# Shaping a minibinder for an IraD/Gp25-like protein

The target is an IraD/Gp25-like domain-containing protein, possibly just one domain of it.

Target sequence: MIGMDASTGKPLGGEDHLRQSVRDILSTPLGSRIGRREYGSLLPELLDQPMNAIGRMRLIAATALALARWEPRIRVTAVAVAPAATGVTTMTIDATRLDVPAPNARTRLLVPLARTA

Starting design, a 94-residue minibinder: DEEEEEDVEEDDEGVERIRFFPNPPGDPPAQLLRLLKALIKMGKKHEDDEEVKKVIKRLEKLKDKVEKKIKEGPPDDDELFDEFLDILLDPPEN

Folding the sequences together gives this model.
């Protein structure tokens, strides 16, 4: 068991690996990988849509679905999509880590959603 | 506690947030069911938007299908996820 409190920083391989995996899943278009055509998410295809109520619903749903399918180390507990002050829409993902003891299991992941080149 | 019964909430800045109550691992259809319930609840706050209204109807049909599959034992959840992805990608009928 490799639980660590937040005041000493994250475990070196644990949470950083999780963040990288989450970003990889969300940034990978479905059908873009040879041999793993189901891997990824709809997010790259959904970023072109207007950021209105239905657009936010779609982004939230696609994120929750993709992580439920491909990232078994977490249970997503909340997802929100909001514009940041910088003009870049940011997705906030609240999750419970299933591989970490309960006092340190909660985590929040911030994923910028860049639509412009 | 009842605070965890709500699937959708807004923070002080008006940002809508979908909550999935924590569940035991190893139950993907139950997770999909919770996502569907939360999305339907969120969408009903925006039923003035006709596009949202049509998506809600499709989500409600899928929710019923998922509920049946849960009762029948572990389903092939790829089929359910594919149907959900189709709802997310396709615009509702105009």
């Amino acid at each position: 068991m490799i639980g660590m409190d937040a005041s000493t920083g994250k475990p070196l391989g644990g949470e950083d690996h999780l963040r990288q995996s989450v970003r990889d899943i969300l940034s990978t278009p479905l059908g873009s990988r040879i041999g793993r055509r189901e891997y990824g998410s709809l997010l790259p295809e959904l970023l072109d849509q207007p950021m209105n109520a239905i657009g936010r619903m779609r982004l939230i749903a696609a994120t929750a679905l993709a992580l439920a399918r491909w990232e078994p180390r977490i249970r997503v507990t909340a997802v929100a999509v909001a514009p940041a002050a910088t003009g870049v829409t940011t997705m906030t993902i609240d999750a419970t880590r299933l591989d970490v003891p309960a006092p340190n299991a909660r985590t929040r992941l911030l994923v910028p959603l860049a639509r412009t080149a | 506690d009842e605070e965890e019964e709500e699937d959708v909430e807004e923070d002080d800045e008006g940002v809508e947030r979908i909550r999935f109550f924590p569940n035991p691992p190893g139950d993907p259809p139950a997770q999909l069911l919770r996502l569907l319930k939360a999305l339907i609840k969120m969408g009903k706050k925006h039923e003035d938007d006709e596009e949202v209204k049509k998506v809600i109807k499709r989500l409600e049909k899928l929710k019923d299908k998922v509920e049946k599959k849960i009762k029948e034992g572990p389903p092939d959840d790829d089929e359910l996820f594919d149907e959900f992805l189709d709802i997310l990608l396709d615009p509702p009928e105009n």

The binder's second strand pairs with the target strand around Val79. Its three helices cover the target helix running from Ala53 to Arg69, a largely hydrophobic surface bordered by arginines. All structures and effects on binding here come from computational prediction, not laboratory tests.

Each design makes substitutions in the binder and is compared with the best design so far.

## Design 1

Problem: Phe21 has no steady contact, while Leu85 rests against target Leu42 and Leu65. Which direction does predicted binding move with F21G/L85R?

Solution: Nowhere; it stays about flat. Gly21 makes no steady contact either. Arg85 keeps target Leu42 and trades Leu65 for a salt bridge with Glu38, perhaps an even exchange. Neither substitution is kept.

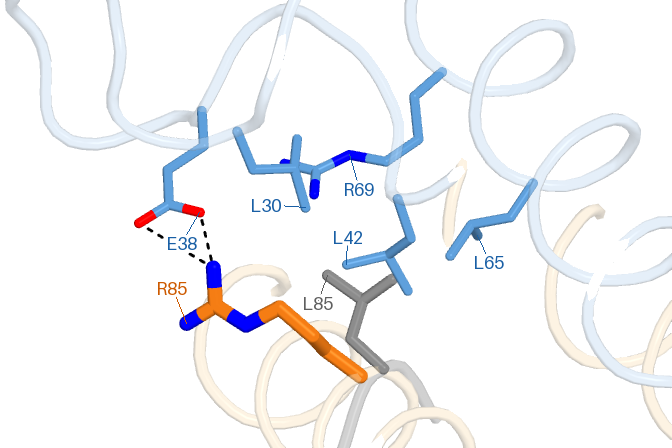
L85R near target Glu38, Leu42 and Leu65, with the old side chain gray, the new one orange and target residues blue. Here and below, any dashes link polar atoms that lie close in one sampled model; a bond that most other predictions lack is treated as absent in the text.

## Design 2

Problem: Glu16 forms a salt bridge with target Arg56, and Gly43 grazes target Met57. Is E16Q/G43V likely to harm binding?

Solution: No, it is predicted to be neutral. Gln16 hydrogen-bonds to target Arg56 and Val81, and Val43 meets Met57, possibly offsetting the lost charge pair. Both are set aside.

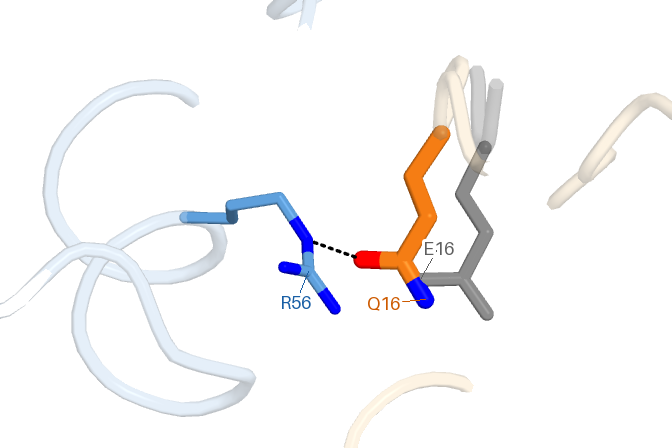
E16Q beside target Arg56.

## Design 3

Problem: Ile18 touches target Ile60 and pairs backbones with Val79; Phe81 lies against target Leu65 and Arg69. Would dropping I18V/F81Y mean missing a better binder?

Solution: Yes, keep both; predicted binding improves. Val18 and Tyr81 have the same partners as before, so the contacts do not explain the gain. This becomes the best design so far.

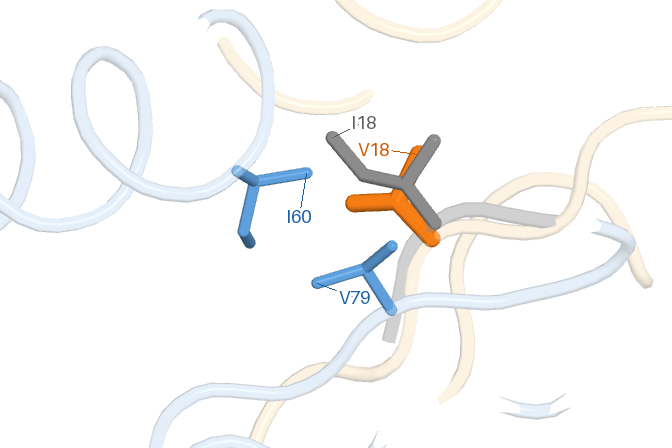
I18V with target Ile60 and Val79.

## Design 4

Problem: Arg19 brushes target Thr77 and Ala78, and His46 sits against target Ala53. Is R19Q/H46F a help, a hindrance or neither?

Solution: A hindrance to predicted binding, so both are discarded. The new residues keep the same partners. Binder Arg17 loses target Ala78 and Met42 loses target Arg56, but other contacts appear, leaving the cause unclear.

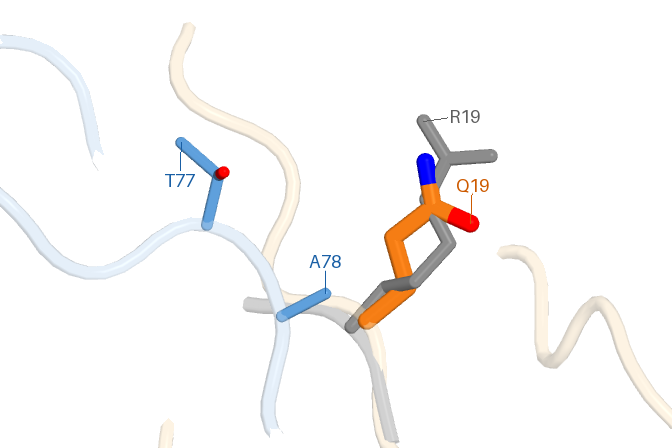
R19Q near target Thr77 and Ala78.

## Design 5

Problem: Pro22, in a loop, leans on target Arg75 and Thr77. Which way does computed binding move with P22V?

Solution: It stays roughly level. Val22 has no steady contact, suggesting that the proline's contacts contribute little here. The substitution is not adopted.

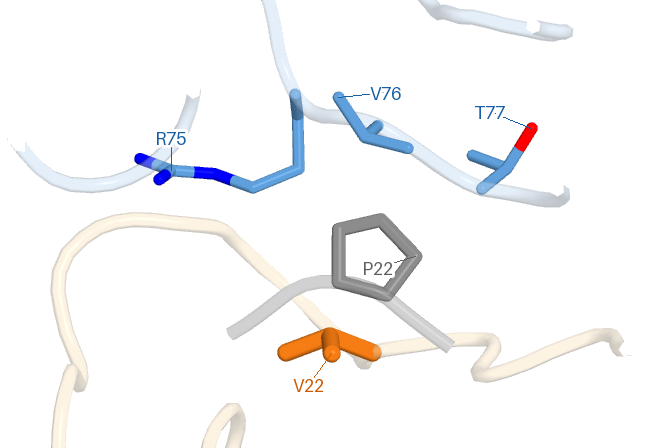
P22V near target Arg75, Val76 and Thr77.

## Design 6

Problem: Leu32 skims target Leu65, Pro91 skims target Arg58, and Glu93 has no steady partner. Is L32I/P91M/E93N likely to be harmful?

Solution: No, it is predicted to be beneficial, and all three carry forward. Ile32 remains peripheral. Met91 lies against target Ile54 and Arg58, while Asn93 touches Ile54 and hydrogen-bonds to Asn52 and the Pro50 backbone. Anchoring the binder's tail plausibly helps, though no substitution is isolated.

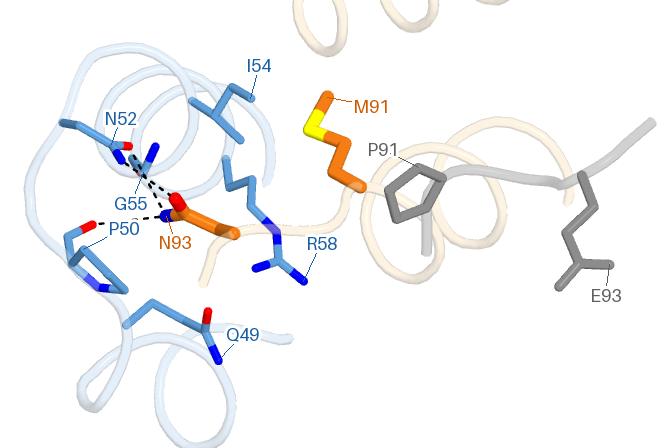
E93N and P91M near target Pro50, Asn52, Ile54 and Arg58, with the old binder laid onto the new pose.

## Design 7

Problem: Leu88 nestles against target Leu42, Ala61 and Ala62, and its backbone hydrogen-bonds to Arg58. Would skipping L88I mean missing a better binder?

Solution: No, it is expected to bind about the same. Ile88 preserves these contacts and adds packing against target Arg58, so either hydrophobic shape seems to fit. Leucine stays.

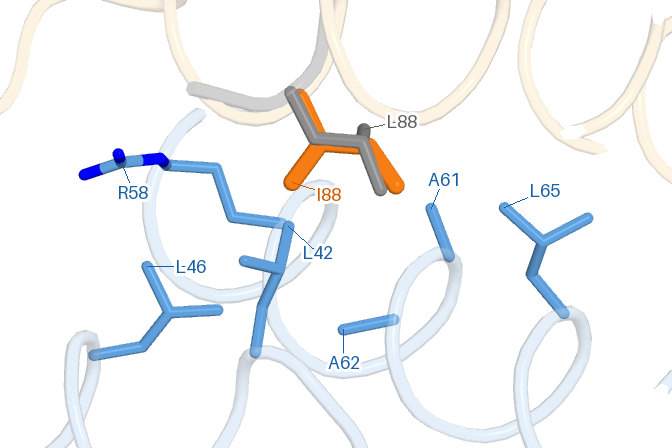
L88I among target Leu42, Arg58, Ala61 and Ala62.

## Design 8

Problem: Phe20 spreads across target Ala64 and Val76 through Val79, pairing backbones with Thr77. What is the verdict on F20L?

Solution: A help in the prediction, and it is kept. Leu20 holds the Thr77 pairing and touches target Ile60 and Val79. Binder Phe21 now hydrogen-bonds through its backbone to target Arg75 and Val76. The smaller side chain may let the loop settle closer, extending the strand pairing.

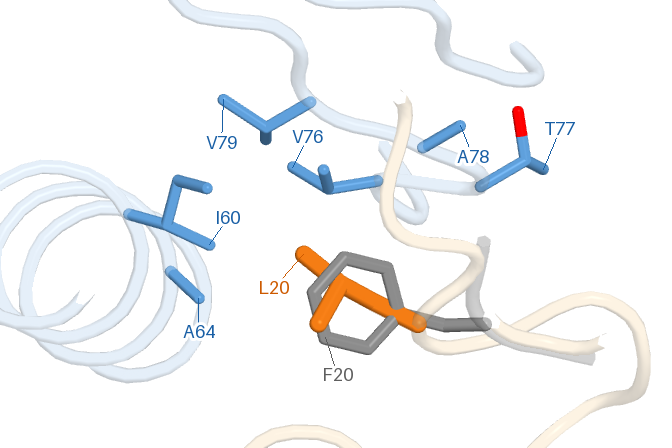
F20L among target Ile60, Ala64, Thr77 and Val79.

## Design 9

Problem: Val18 meets target Ile60 and pairs backbones with Val79. Which direction does modelled binding move with V18N?

Solution: Sharply downward. Asn18 loses both interactions, only grazing target Ala78 and Val79, and binder Glu16 loses its salt bridge. A polar amide probably suits this hydrophobic spot poorly and loosens the strand. Valine stays.

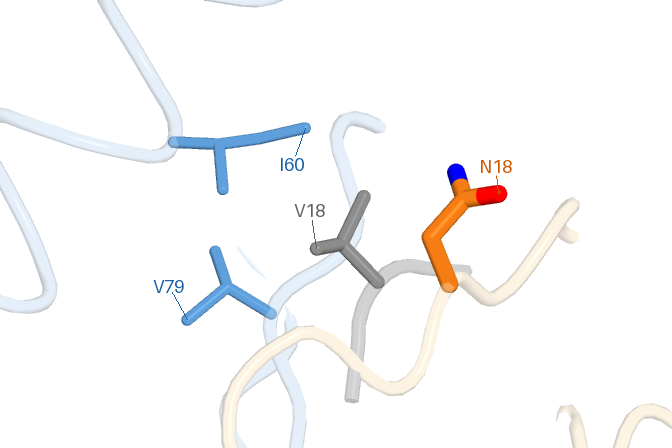
V18N with target Ile60 and Val79.

## Design 10

Problem: Glu16 pairs with target Arg56, Phe21 engages target Arg75 and Val76, and Met91 covers target Ile54 and Arg58. Is E16V/F21L/M91I likely to harm binding?

Solution: Yes, harm is predicted, and none is kept. Val16 touches target Arg56 and bonds to the Val81 backbone but cannot form a salt bridge. Leu21 contacts only target Thr77, while Ile91 retains its partners. The lost salt bridge and loop hydrogen bonds may both matter.

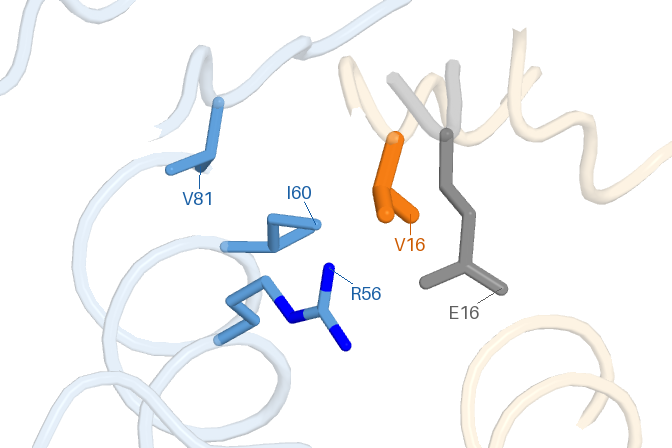
E16V near target Arg56, Ile60 and Val81.

## Design 11

Problem: Leu39 contacts target Met57 and Ala61, and Val52 contacts target Ile54. Leu89 touches target Leu42, its backbone bonding to Arg58. Would dropping L39K/V52A/L89F mean missing a better binder?

Solution: No, drop it; predicted binding falls steeply. The complex cannot be placed reliably, so there are no new contacts to interpret. Burying lysine against a hydrophobic helix is one possible cause, but any of the three could contribute.

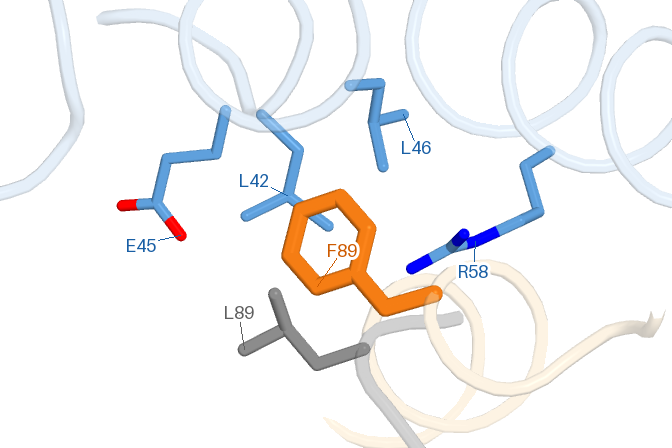
L89F near target Leu42 and Arg58, with the variant laid onto the earlier design's pose.

## Design 12

Problem: Phe84 lies over target Ala61 and Leu65. Does F84L help, hinder or do neither?

Solution: Neither, really, for predicted binding. Leu84 keeps only target Leu65, while binder Phe21 gains target Ala64 and Ala68. The ring seems dispensable, but the substitution is not adopted.

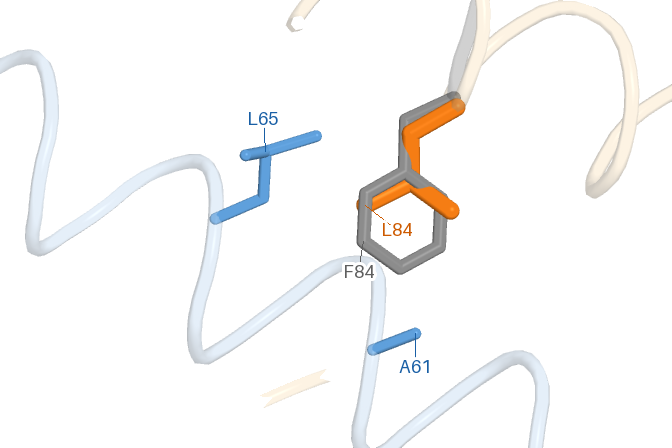
F84L with target Ala61 and Leu65.

## Design 13

Problem: Leu20 touches target Ile60 and Val79 and pairs with Thr77; Val52 touches target Ile54. Where does predicted binding go with L20K/V52A?

Solution: Far downward, and both are discarded. Lys20 has no steady contact, Ala52 hardly reaches target Ile54, and the binder strand loses its salt bridges. A charge at a hydrophobic position could dislodge the strand, though V52A, also present in design 11, may share the blame.

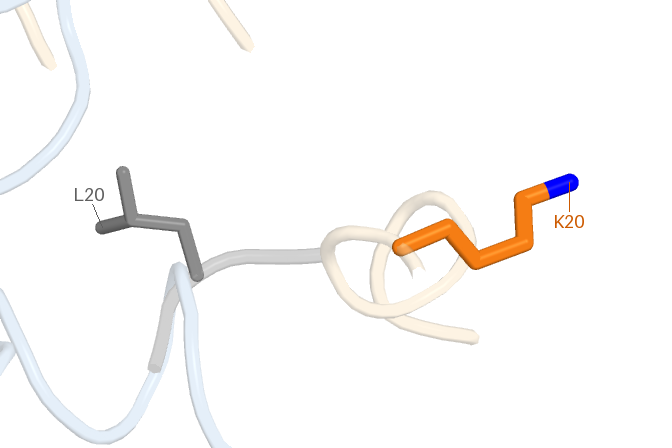
L20K, with the old binder laid onto the new pose and no target residue close enough to draw.

## Design 14

Problem: Arg17 lies over target Ala78 and Ala80, bridging to Asp94 but close to the like-charged Arg108. Leu89 contacts target Leu42 and Arg58. Is R17I/L89A likely to be harmful?

Solution: No, a benefit is predicted, and both carry forward. Ile17 only skims the target strand. Ala89 keeps target Leu42 but loses the hydrogen bond to Arg58, while binder Asn23 gains target Arg75. Relieved repulsion or isoleucine's preference for strands might contribute, but the substitutions' effects cannot be separated.

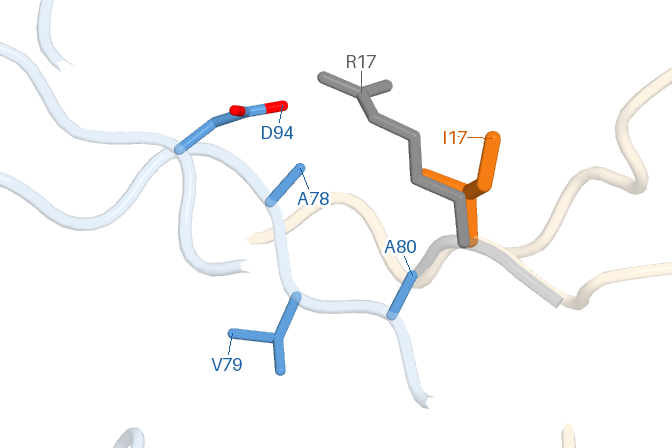
R17I near target Ala78, Val79, Ala80 and Asp94.

## Design 15

Problem: Ala30, in the first helix, has no steady target contact. Would leaving out A30E mean missing a better binder?

Solution: No, leave it out; computed binding declines greatly. Glu30 has no steady partner either, so direct contacts offer no explanation. Binder Phe21 and Asn23 each lose an interaction with target Arg75, hinting at a disturbed loop.

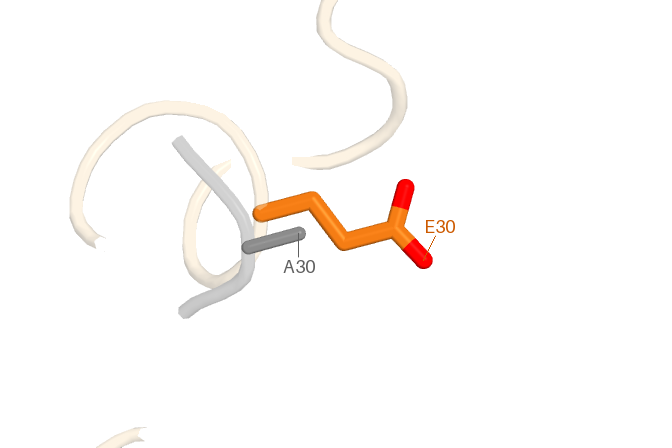
A30E, with no target residue close enough to draw.

## Design 16

Problem: Asn94, at the binder's tip, brushes target Pro50. Is N94Q a help, a hindrance or neither?

Solution: Neither, in the prediction. Gln94 makes the same glancing contact, so the extra length apparently offers little. Asparagine stays.

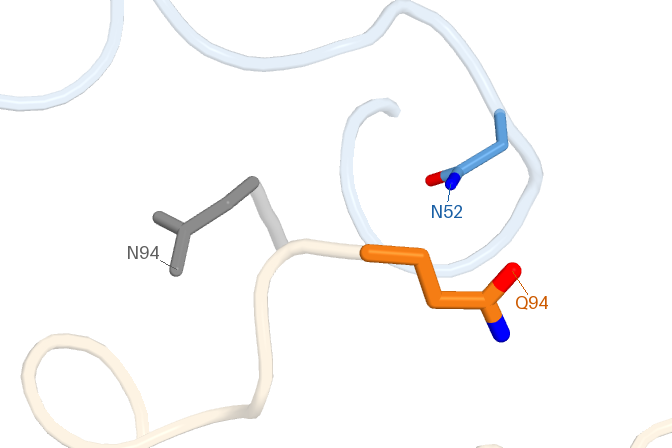
N94Q near target Asn52, with the old binder laid onto the new pose.

## Design 17

Problem: Leu88 covers target Ala61 and Ala62, its backbone bonding to Arg58. Which direction does expected binding move with L88Q?

Solution: Steeply downward. Gln88 retains those contacts, reaches target Leu42 and even hydrogen-bonds to the Ala62 backbone. Since isoleucine is tolerated, the likely cost is burying a polar group, which one hydrogen bond may not repay. Leucine stays.

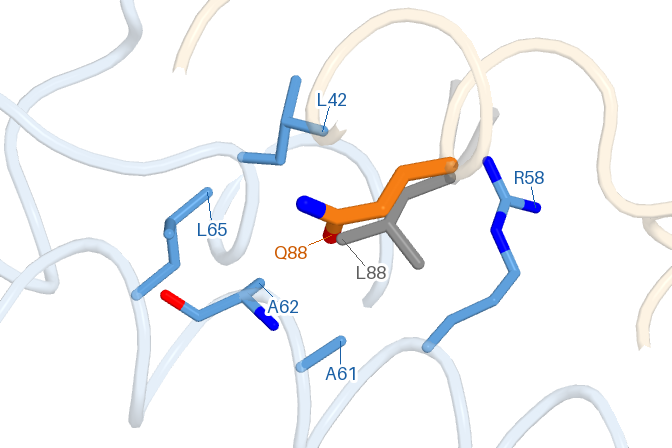
L88Q among target Leu42, Arg58, Ala61, Ala62 and Leu65.

## Design 18

Problem: Val15 rests against target Ala82, and Pro22 grazes target Arg75. Is V15T/P22V likely to harm binding?

Solution: Yes, severe harm is predicted, and neither is kept. Thr15 touches target Ala80 through Ala82. Val22 gains a backbone hydrogen bond to target Arg75, but binder Phe21 loses its hold there. P22V alone is neutral in design 5, which casts suspicion on the polar threonine, although F20L has since altered the loop's contacts.

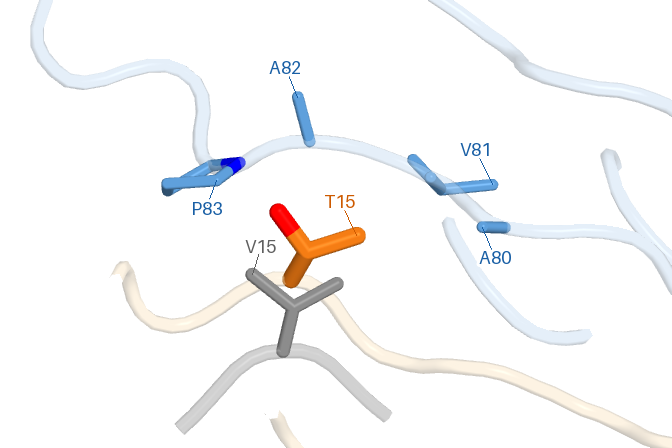
V15T near target Ala80, Val81, Ala82 and Pro83.

## What this target wants

The overall best is design 14, carrying R17I/I18V/F20L/L32I/F81Y/L89A/P91M/E93N. Its interface is confidently modelled, and its predicted binding is far better than the starting design's.

Final sequence: DEEEEEDVEEDDEGVEIVRLFPNPPGDPPAQILRLLKALIKMGKKHEDDEEVKKVIKRLEKLKDKVEKKIKEGPPDDDELYDEFLDILADMPNN

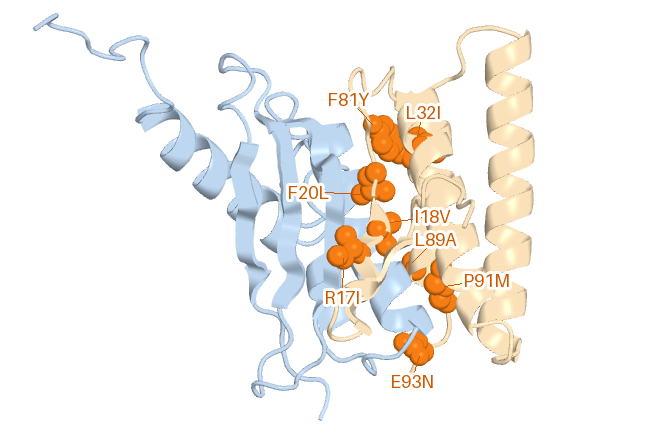
The final complex, with the target pale blue, the binder pale orange and side chains that differ from the start as orange spheres.

The predictions favor a binder strand paired with target Val76, Thr77 and Val79, with compact hydrophobic residues at binder positions 18 and 20 and Phe21 beside target Arg75. Over the target helix they favor a nonpolar face: binder Leu35, Leu39, Met42, Tyr81, Phe84, Leu85 and Leu88, with leucine tolerated at 84 and isoleucine at 88.

At the rim, the favored design pairs binder Glu16 and Asp78 with target Arg56 and Arg69. Binder Met91 and Asn93 supply packing and hydrogen bonds around target Pro50 through Ile54.

The predictions argue against polar side chains at binder positions 18 and 88, and against glutamate at 30, even though it makes no steady target contact. Lysine at 20 or 39, alanine at 52 and threonine at 15 also warrant caution, though each appears only alongside other substitutions.